Client: The target is the FAD assembly factor SdhE from Gammaproteobacteria: MSDKSKLLWRCRRGVKELDVLFTRFVDTSYDALSAAEKEAFNKLLEIEDPEILGFMLYGDIPKDQNVARIVEKICTDL

The starting nanobody, numbered sequentially, is: EVQLVESGGGLVQPGGSLRLSCAASGFRFQIFDFGWFRQAPGQEREFVALIRSVGGRTDYSDSAKGRFTISRDNAKNTVYLQMNSLKPEDTGVYFCAATVLFLFAYSAEDFKYWGQGTQVTVSS

A model of the two together, with the target as the first chain:
Amino acid sequence: MSDKSKLLWRCRRGVKELDVLFTRFVDTSYDALSAAEKEAFNKLLEIEDPEILGFMLYGDIPKDQNVARIVEKICTDL
Amino acid sequence: EVQLVESGGGLVQPGGSLRLSCAASGFRFQIFDFGWFRQAPGQEREFVALIRSVGGRTDYSDSAKGRFTISRDNAKNTVYLQMNSLKPEDTGVYFCAATVLFLFAYSAEDFKYWGQGTQVTVSS
Repeated sequence: MSDKSKLLWRCRRGVKELDVLFTRFVDTSYDALSAAEKEAFNKLLEIEDPEILGFMLYGDIPKDQNVARIVEKICTDL
Repeated sequence: EVQLVESGGGLVQPGGSLRLSCAASGFRFQIFDFGWFRQAPGQEREFVALIRSVGGRTDYSDSAKGRFTISRDNAKNTVYLQMNSLKPEDTGVYFCAATVLFLFAYSAEDFKYWGQGTQVTVSS
């Protein structure tokens, strides 16, 4: 299983909104991310789904600035 | 809290035009697909038009093609439906709806958020 396939498996959370947003981002934008941006994305994936939904759908702002930047990138690179 | 508020409905003569607006708040407007649906008395809600977040692609029902134009203004968090060449058959309550699921389906049940609707009446 490739590293990208393992990442996509982690992106499938069982929450439809998150599954769609994460999978699209990984398919279109992840490979072009810097190492720091990839680290921030991994940190985002460790957060609980209700909190991530707040970031992605409702505009809640993550405390970690790097996580906040990756959230904005996911929401703008659609 | 998520809100969709439609406006711009009214009474218009056949052949006339109306521009509906849907003001959206409480979510990240730009990531949502938006649709317009309409409902005549005693009938199910009918798909009219869809505008997607990705690429801004639009889709229309057969009855709307060539007459209606859906658009979005991300700066104003507003979706529009320009309705031209209106016919009595276009009469109904028009609803704005939003979803983030990026589905191919156009059925009403795929949309999570709904406005209260605005009445459009086309009378001869």

Consultant: However plausible, the structures and binding effects discussed here are computed, not measured.

Client: What do Arg28Glu and Phe32Tyr do in the binder's CDR1?

Consultant: Arg28 forms a salt bridge with target Glu72, hydrogen-bonds to the backbones of Phe55, Met56 and Leu57, and touches Gly59 and Cys75. Phe32 grazes target Leu57. The pair ranks lower than the starting design, which remains the incumbent. No reliable pose emerges, but glutamate may repel Glu72.

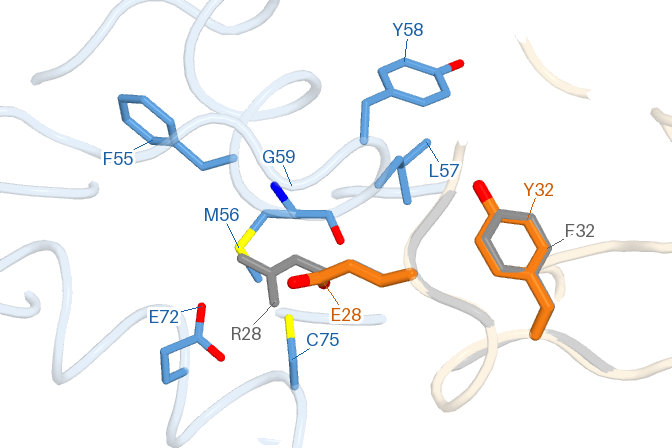
Arg28Glu and Phe32Tyr are overlaid on the earlier pose, old side chains gray and new ones orange, with target residues including Leu57 and Glu72 blue. In every panel, a dashed line is a polar contact in that particular model; the description keeps to bonds found in a majority of the models.

Client: How about Ser53Ala and Val100Thr?

Consultant: Ser53 in CDR2 brushes target Leu78, while Val100 in CDR3 rests against target Glu17 and Leu57. The modelled interaction gets stronger, making this the incumbent. Those contacts persist, and Thr100 adds a hydrogen bond to Glu17. That may contribute, though neither substitution is tested alone.

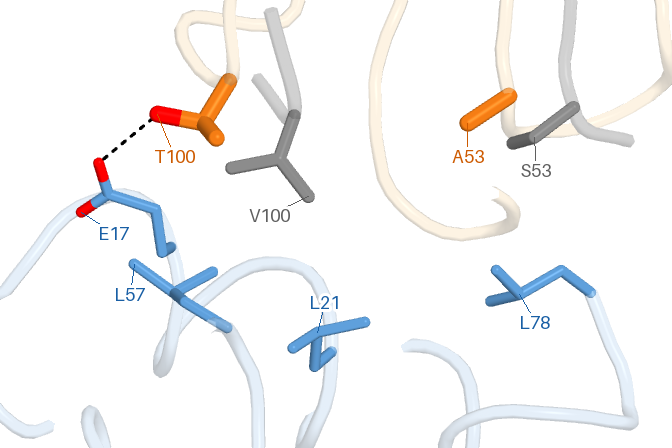
Val100Thr and Ser53Ala appear with target Glu17, Leu57 and Leu78.

Client: And Ile31Leu?

Consultant: Ile31 in CDR1 meets a hydrophobic target patch of Leu57, Cys75 and Leu78. The substitution is expected to hurt and is dropped. The pose is uncertain; perhaps leucine's different branching fits poorly.

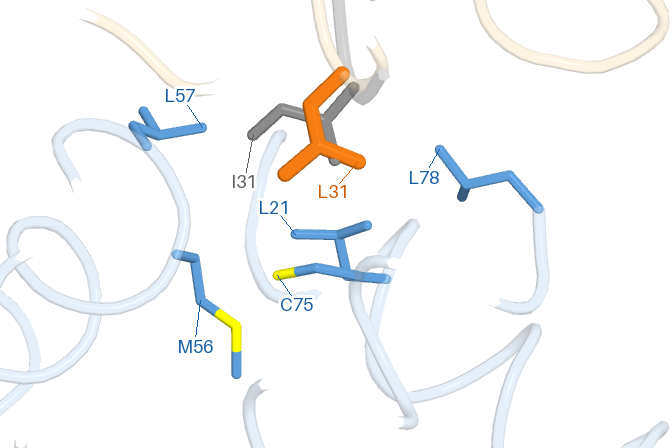
Ile31Leu is shown beside target Leu57, Cys75 and Leu78.

Client: What happens with Phe27Leu and Arg28Ala?

Consultant: Phe27 in CDR1 lies against target Tyr58, and Arg28 links the target's backbone and Glu72. This variant ranks far below the incumbent and cannot be placed reliably. Alanine cannot make arginine's side-chain bonds, a plausible cause, although losing the aromatic ring may also matter.

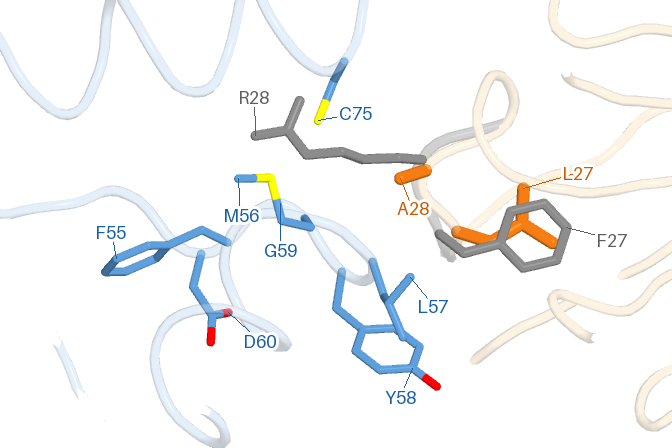
Arg28Ala and Phe27Leu are overlaid on the earlier pose near target Met56 and Tyr58.

Client: What about Thr100Leu with Leu101Glu?

Consultant: Thr100 hydrogen-bonds to target Glu17 and touches Leu57; Leu101 just reaches target Lys16. Together they are predicted to diminish binding, so neither stays. Without a dependable pose, I can only suggest that leucine is too bulky or that the new glutamate repels Glu17.

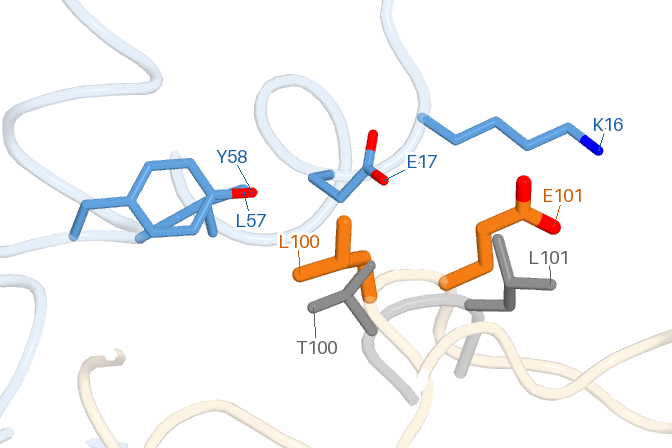
Thr100Leu and Leu101Glu appear with target Lys16, Glu17 and Leu57.

Client: How does Arg28Lys fare?

Consultant: Arg28 pairs with target Glu72 while bonding to the Phe55 and Met56 backbones. With lysine the modelled interaction gets much weaker, so arginine stays. No convincing pose results. Positive charge alone seems insufficient: arginine's flat guanidinium group reaches further and can bridge several acceptors.

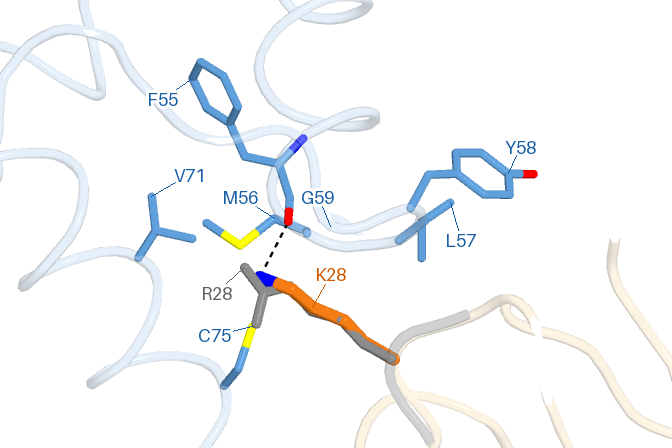
Arg28Lys is shown near target Phe55, Met56 and Cys75.

Client: And Ile31Val?

Consultant: Ile31 sits against target Leu57, Cys75 and Leu78. Valine ranks higher and joins the incumbent, touching the same residues. Given leucine's result, the patch may prefer a compact side chain that branches near the backbone.

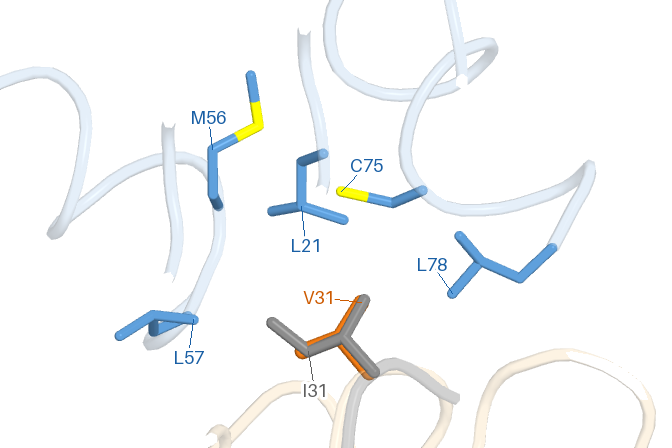
Ile31Val appears beside target Leu57, Cys75 and Leu78.

Client: What does Arg28Trp do?

Consultant: Arg28 still engages target Glu72 and the backbone from Phe55 to Leu57. Tryptophan is expected to hurt badly and is discarded. Its placement is unresolved, but a bulky neutral ring probably cannot reproduce that polar network.

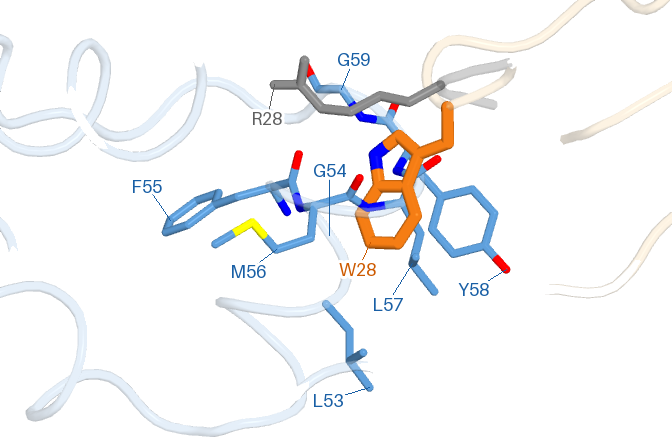
Arg28Trp is overlaid on the earlier pose near target Phe55, Met56 and Leu57.

Client: What about Phe102Gly in CDR3?

Consultant: Phe102 only skims target Lys16. This substitution is predicted to boost binding greatly and is carried forward. Gly102 itself merely grazes target Lys16 and Val20. Elsewhere, binder Thr100 gains backbone and side-chain hydrogen bonds to Lys16, and binder Gly55 gains a backbone bond to target Leu78, which binder Val31 stops touching. Less bulk or more flexibility probably lets the loops settle better.

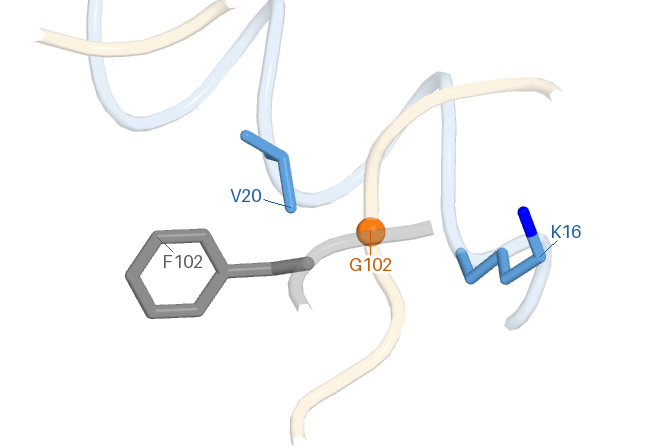
Phe102Gly is shown with target Lys16 and Val20.

Client: How does the round with Leu101Ser and Leu103Gln go?

Consultant: Leu101 now covers target Glu17, Val20 and Leu21 and makes a backbone hydrogen bond to Lys16, which binder Leu103 leans on. The pair ranks far lower than the incumbent. Ser101 holds no stable contact, Gln103 scarcely reaches Lys16, and binder Thr100 loses its Lys16 bonds. The leucines' nonpolar packing may hold this loop in place.

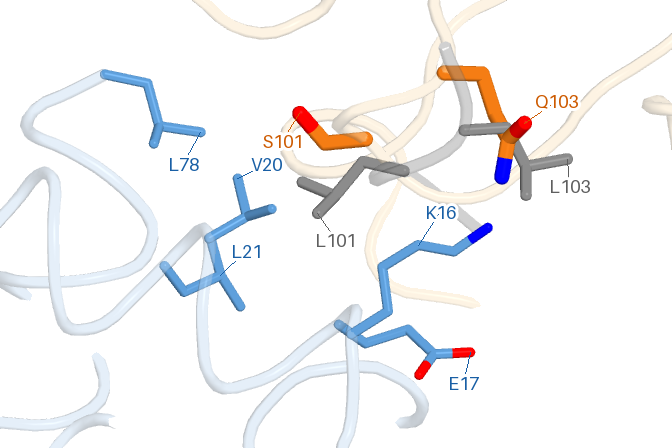
Leu101Ser and Leu103Gln appear with target Lys16, Val20 and Leu21.

Client: And Gln30Ser with Thr100Val?

Consultant: Gln30 in CDR1 brushes target Cys75 and Leu78; Thr100 bonds to target Lys16 and Glu17. The modelled interaction becomes far weaker, and the incumbent stands. Ser30 hydrogen-bonds to the Cys75 backbone. Val100 touches target Glu17 and Leu57 without hydrogen bonding, and binder Leu101 loses its Lys16 bond and Glu17 contact. These CDR3 losses may outweigh the new bond.

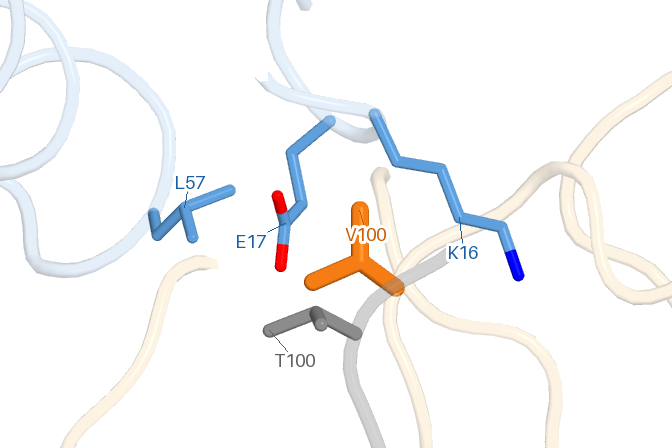
Thr100Val is shown with target Lys16, Glu17 and Leu57.

Client: What of Arg28Trp with Leu103Trp?

Consultant: Arg28 holds target Glu72 and the nearby backbone, while Leu103 contacts target Lys16. A large drop in binding is predicted, so both are rejected. There is no trustworthy pose, but Arg28Trp's earlier result suggests it could account for the drop alone.

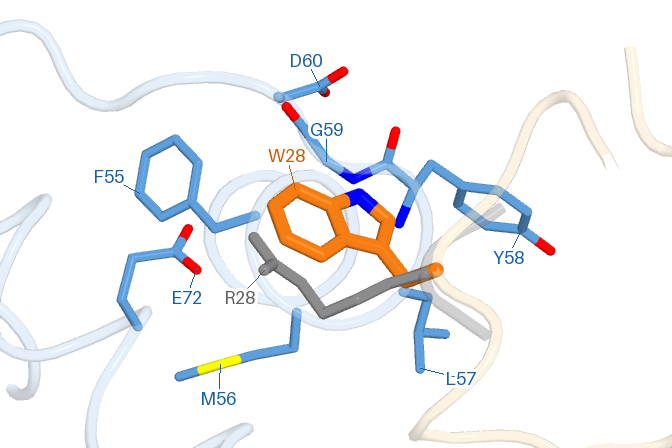
Arg28Trp is overlaid on the earlier pose beside target Met56 and Glu72.

Client: What happens with Phe32Trp and Thr100Pro?

Consultant: Phe32 now rests on target Leu57 and Tyr58, and Thr100 bonds to target Lys16 and Glu17. The pair is expected to help and becomes the incumbent. Trp32 keeps that packing and adds a hydrogen bond to the Leu57 backbone, as its indole NH allows. Pro100 loses threonine's side-chain bonds but retains its packing and the backbone bond to Lys16.

Binder Val31 regains target Leu78, binder Lys112 bonds to target Tyr58, and binder Arg28 loses its packing against target Leu57. The added bonds, a stiffer loop or both could explain the gain.

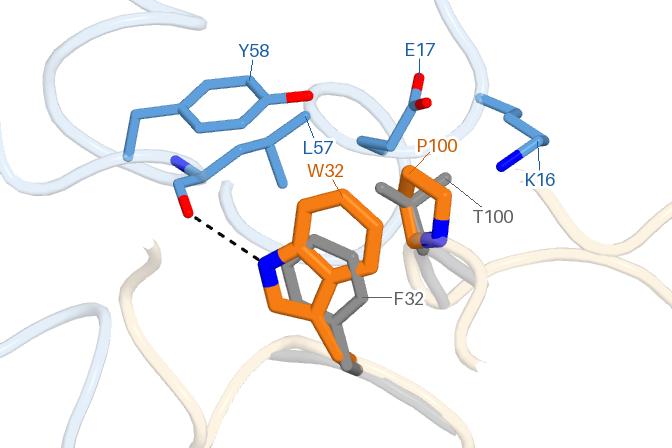
Thr100Pro and Phe32Trp appear with target Lys16, Glu17, Leu57 and Tyr58.

Client: And Pro100Tyr?

Consultant: Pro100 touches target Glu17 and Leu57, with its backbone bonded to Lys16. Tyrosine ranks much lower, so proline stays. The packing survives, but binder positions 100 and 101 lose their Lys16 bonds, and Lys112 loses its bond to target Tyr58. The large ring probably displaces the loop.

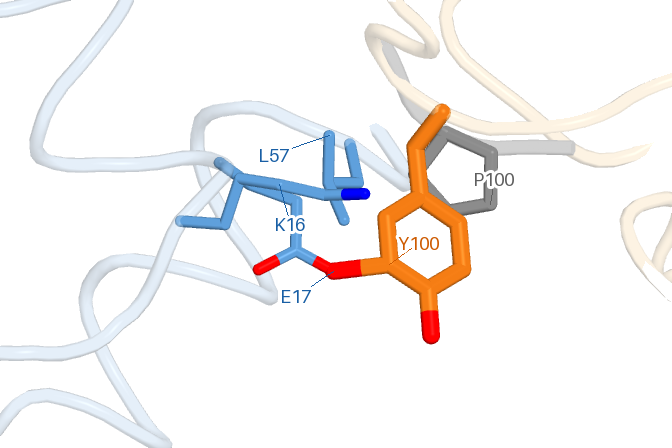
Pro100Tyr is shown beside target Lys16, Glu17 and Leu57.

Client: How about Val54Asn and Leu103Tyr?

Consultant: Val54 in CDR2 lies against target Arg24, and Leu103 against target Lys16. The modelled interaction weakens, leaving the incumbent in place. Asn54 still meets Arg24, while Tyr103 only grazes target Glu17. Binder Pro100 and Leu101 lose their Lys16 bonds, and Arg28 its packing against target Met56. CDR3 may shift, though either substitution could be responsible.

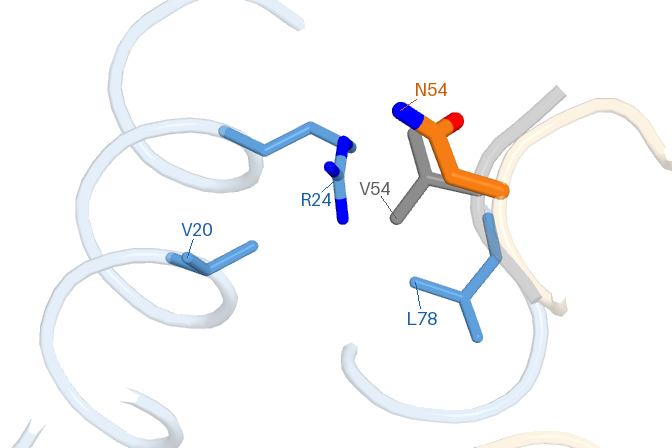
Val54Asn appears with target Val20, Arg24 and Leu78.

Client: What does Arg28Ser do?

Consultant: Arg28 retains its bonds to the target's backbone and Glu72, and touches Met56 and Cys75. Serine is predicted to diminish binding sharply and is dropped. The pose is unsettled; serine is uncharged and presumably too short to bridge those partners.

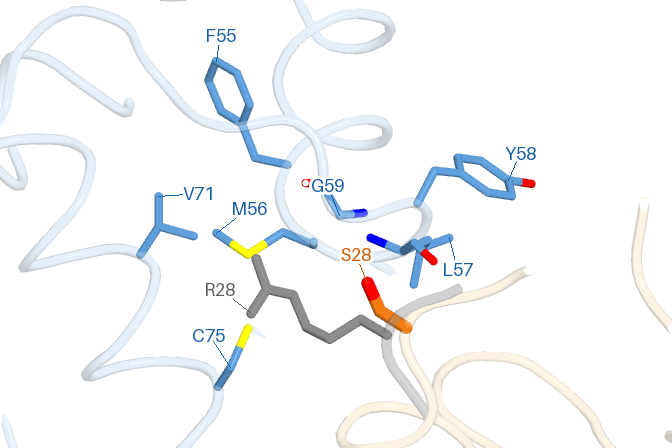
Arg28Ser is shown near target Phe55, Met56 and Cys75.

Client: Which design comes out best overall?

Consultant: The one carrying Ile31Val, Phe32Trp, Ser53Ala, Val100Pro and Phe102Gly ranks far above the start, with a confidently predicted interface: EVQLVESGGGLVQPGGSLRLSCAASGFRFQVWDFGWFRQAPGQEREFVALIRAVGGRTDYSDSAKGRFTISRDNAKNTVYLQMNSLKPEDTGVYFCAATPLGLFAYSAEDFKYWGQGTQVTVSS

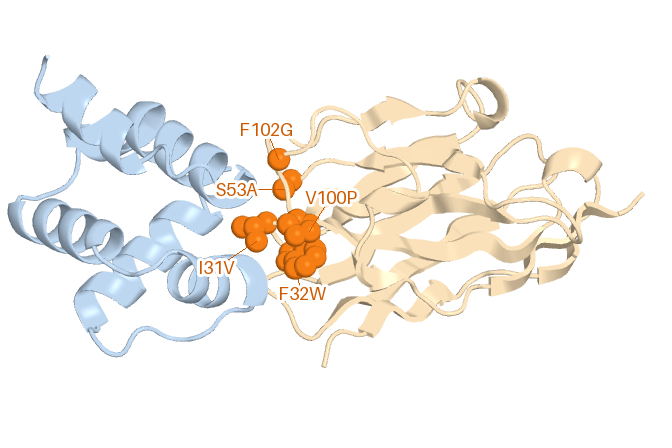
The whole final complex shows the target in pale blue, the binder in pale orange and the changed side chains as orange spheres.

Client: What does this target want from a binder?

Consultant: In CDR1, the predictions favor arginine at 28, joining target Glu72 to the backbone around Met56. They also favor compact valine at 31 against the hydrophobic patch. The preferred design surrounds target Tyr58 with aromatics, binder Phe27, Trp32 and Tyr113, though none is tested alone.

In CDR3, they favor a loop whose backbone can hydrogen-bond to target Lys16: proline or threonine at 100, nonpolar leucines at 101 and 103, and glycine at 102. They argue against replacing Arg28, even with lysine, and against leucine at 31 or bulk at 100 and 102. Polar replacements at 101 and 103 also look unfavorable, although that evidence comes only from paired substitutions.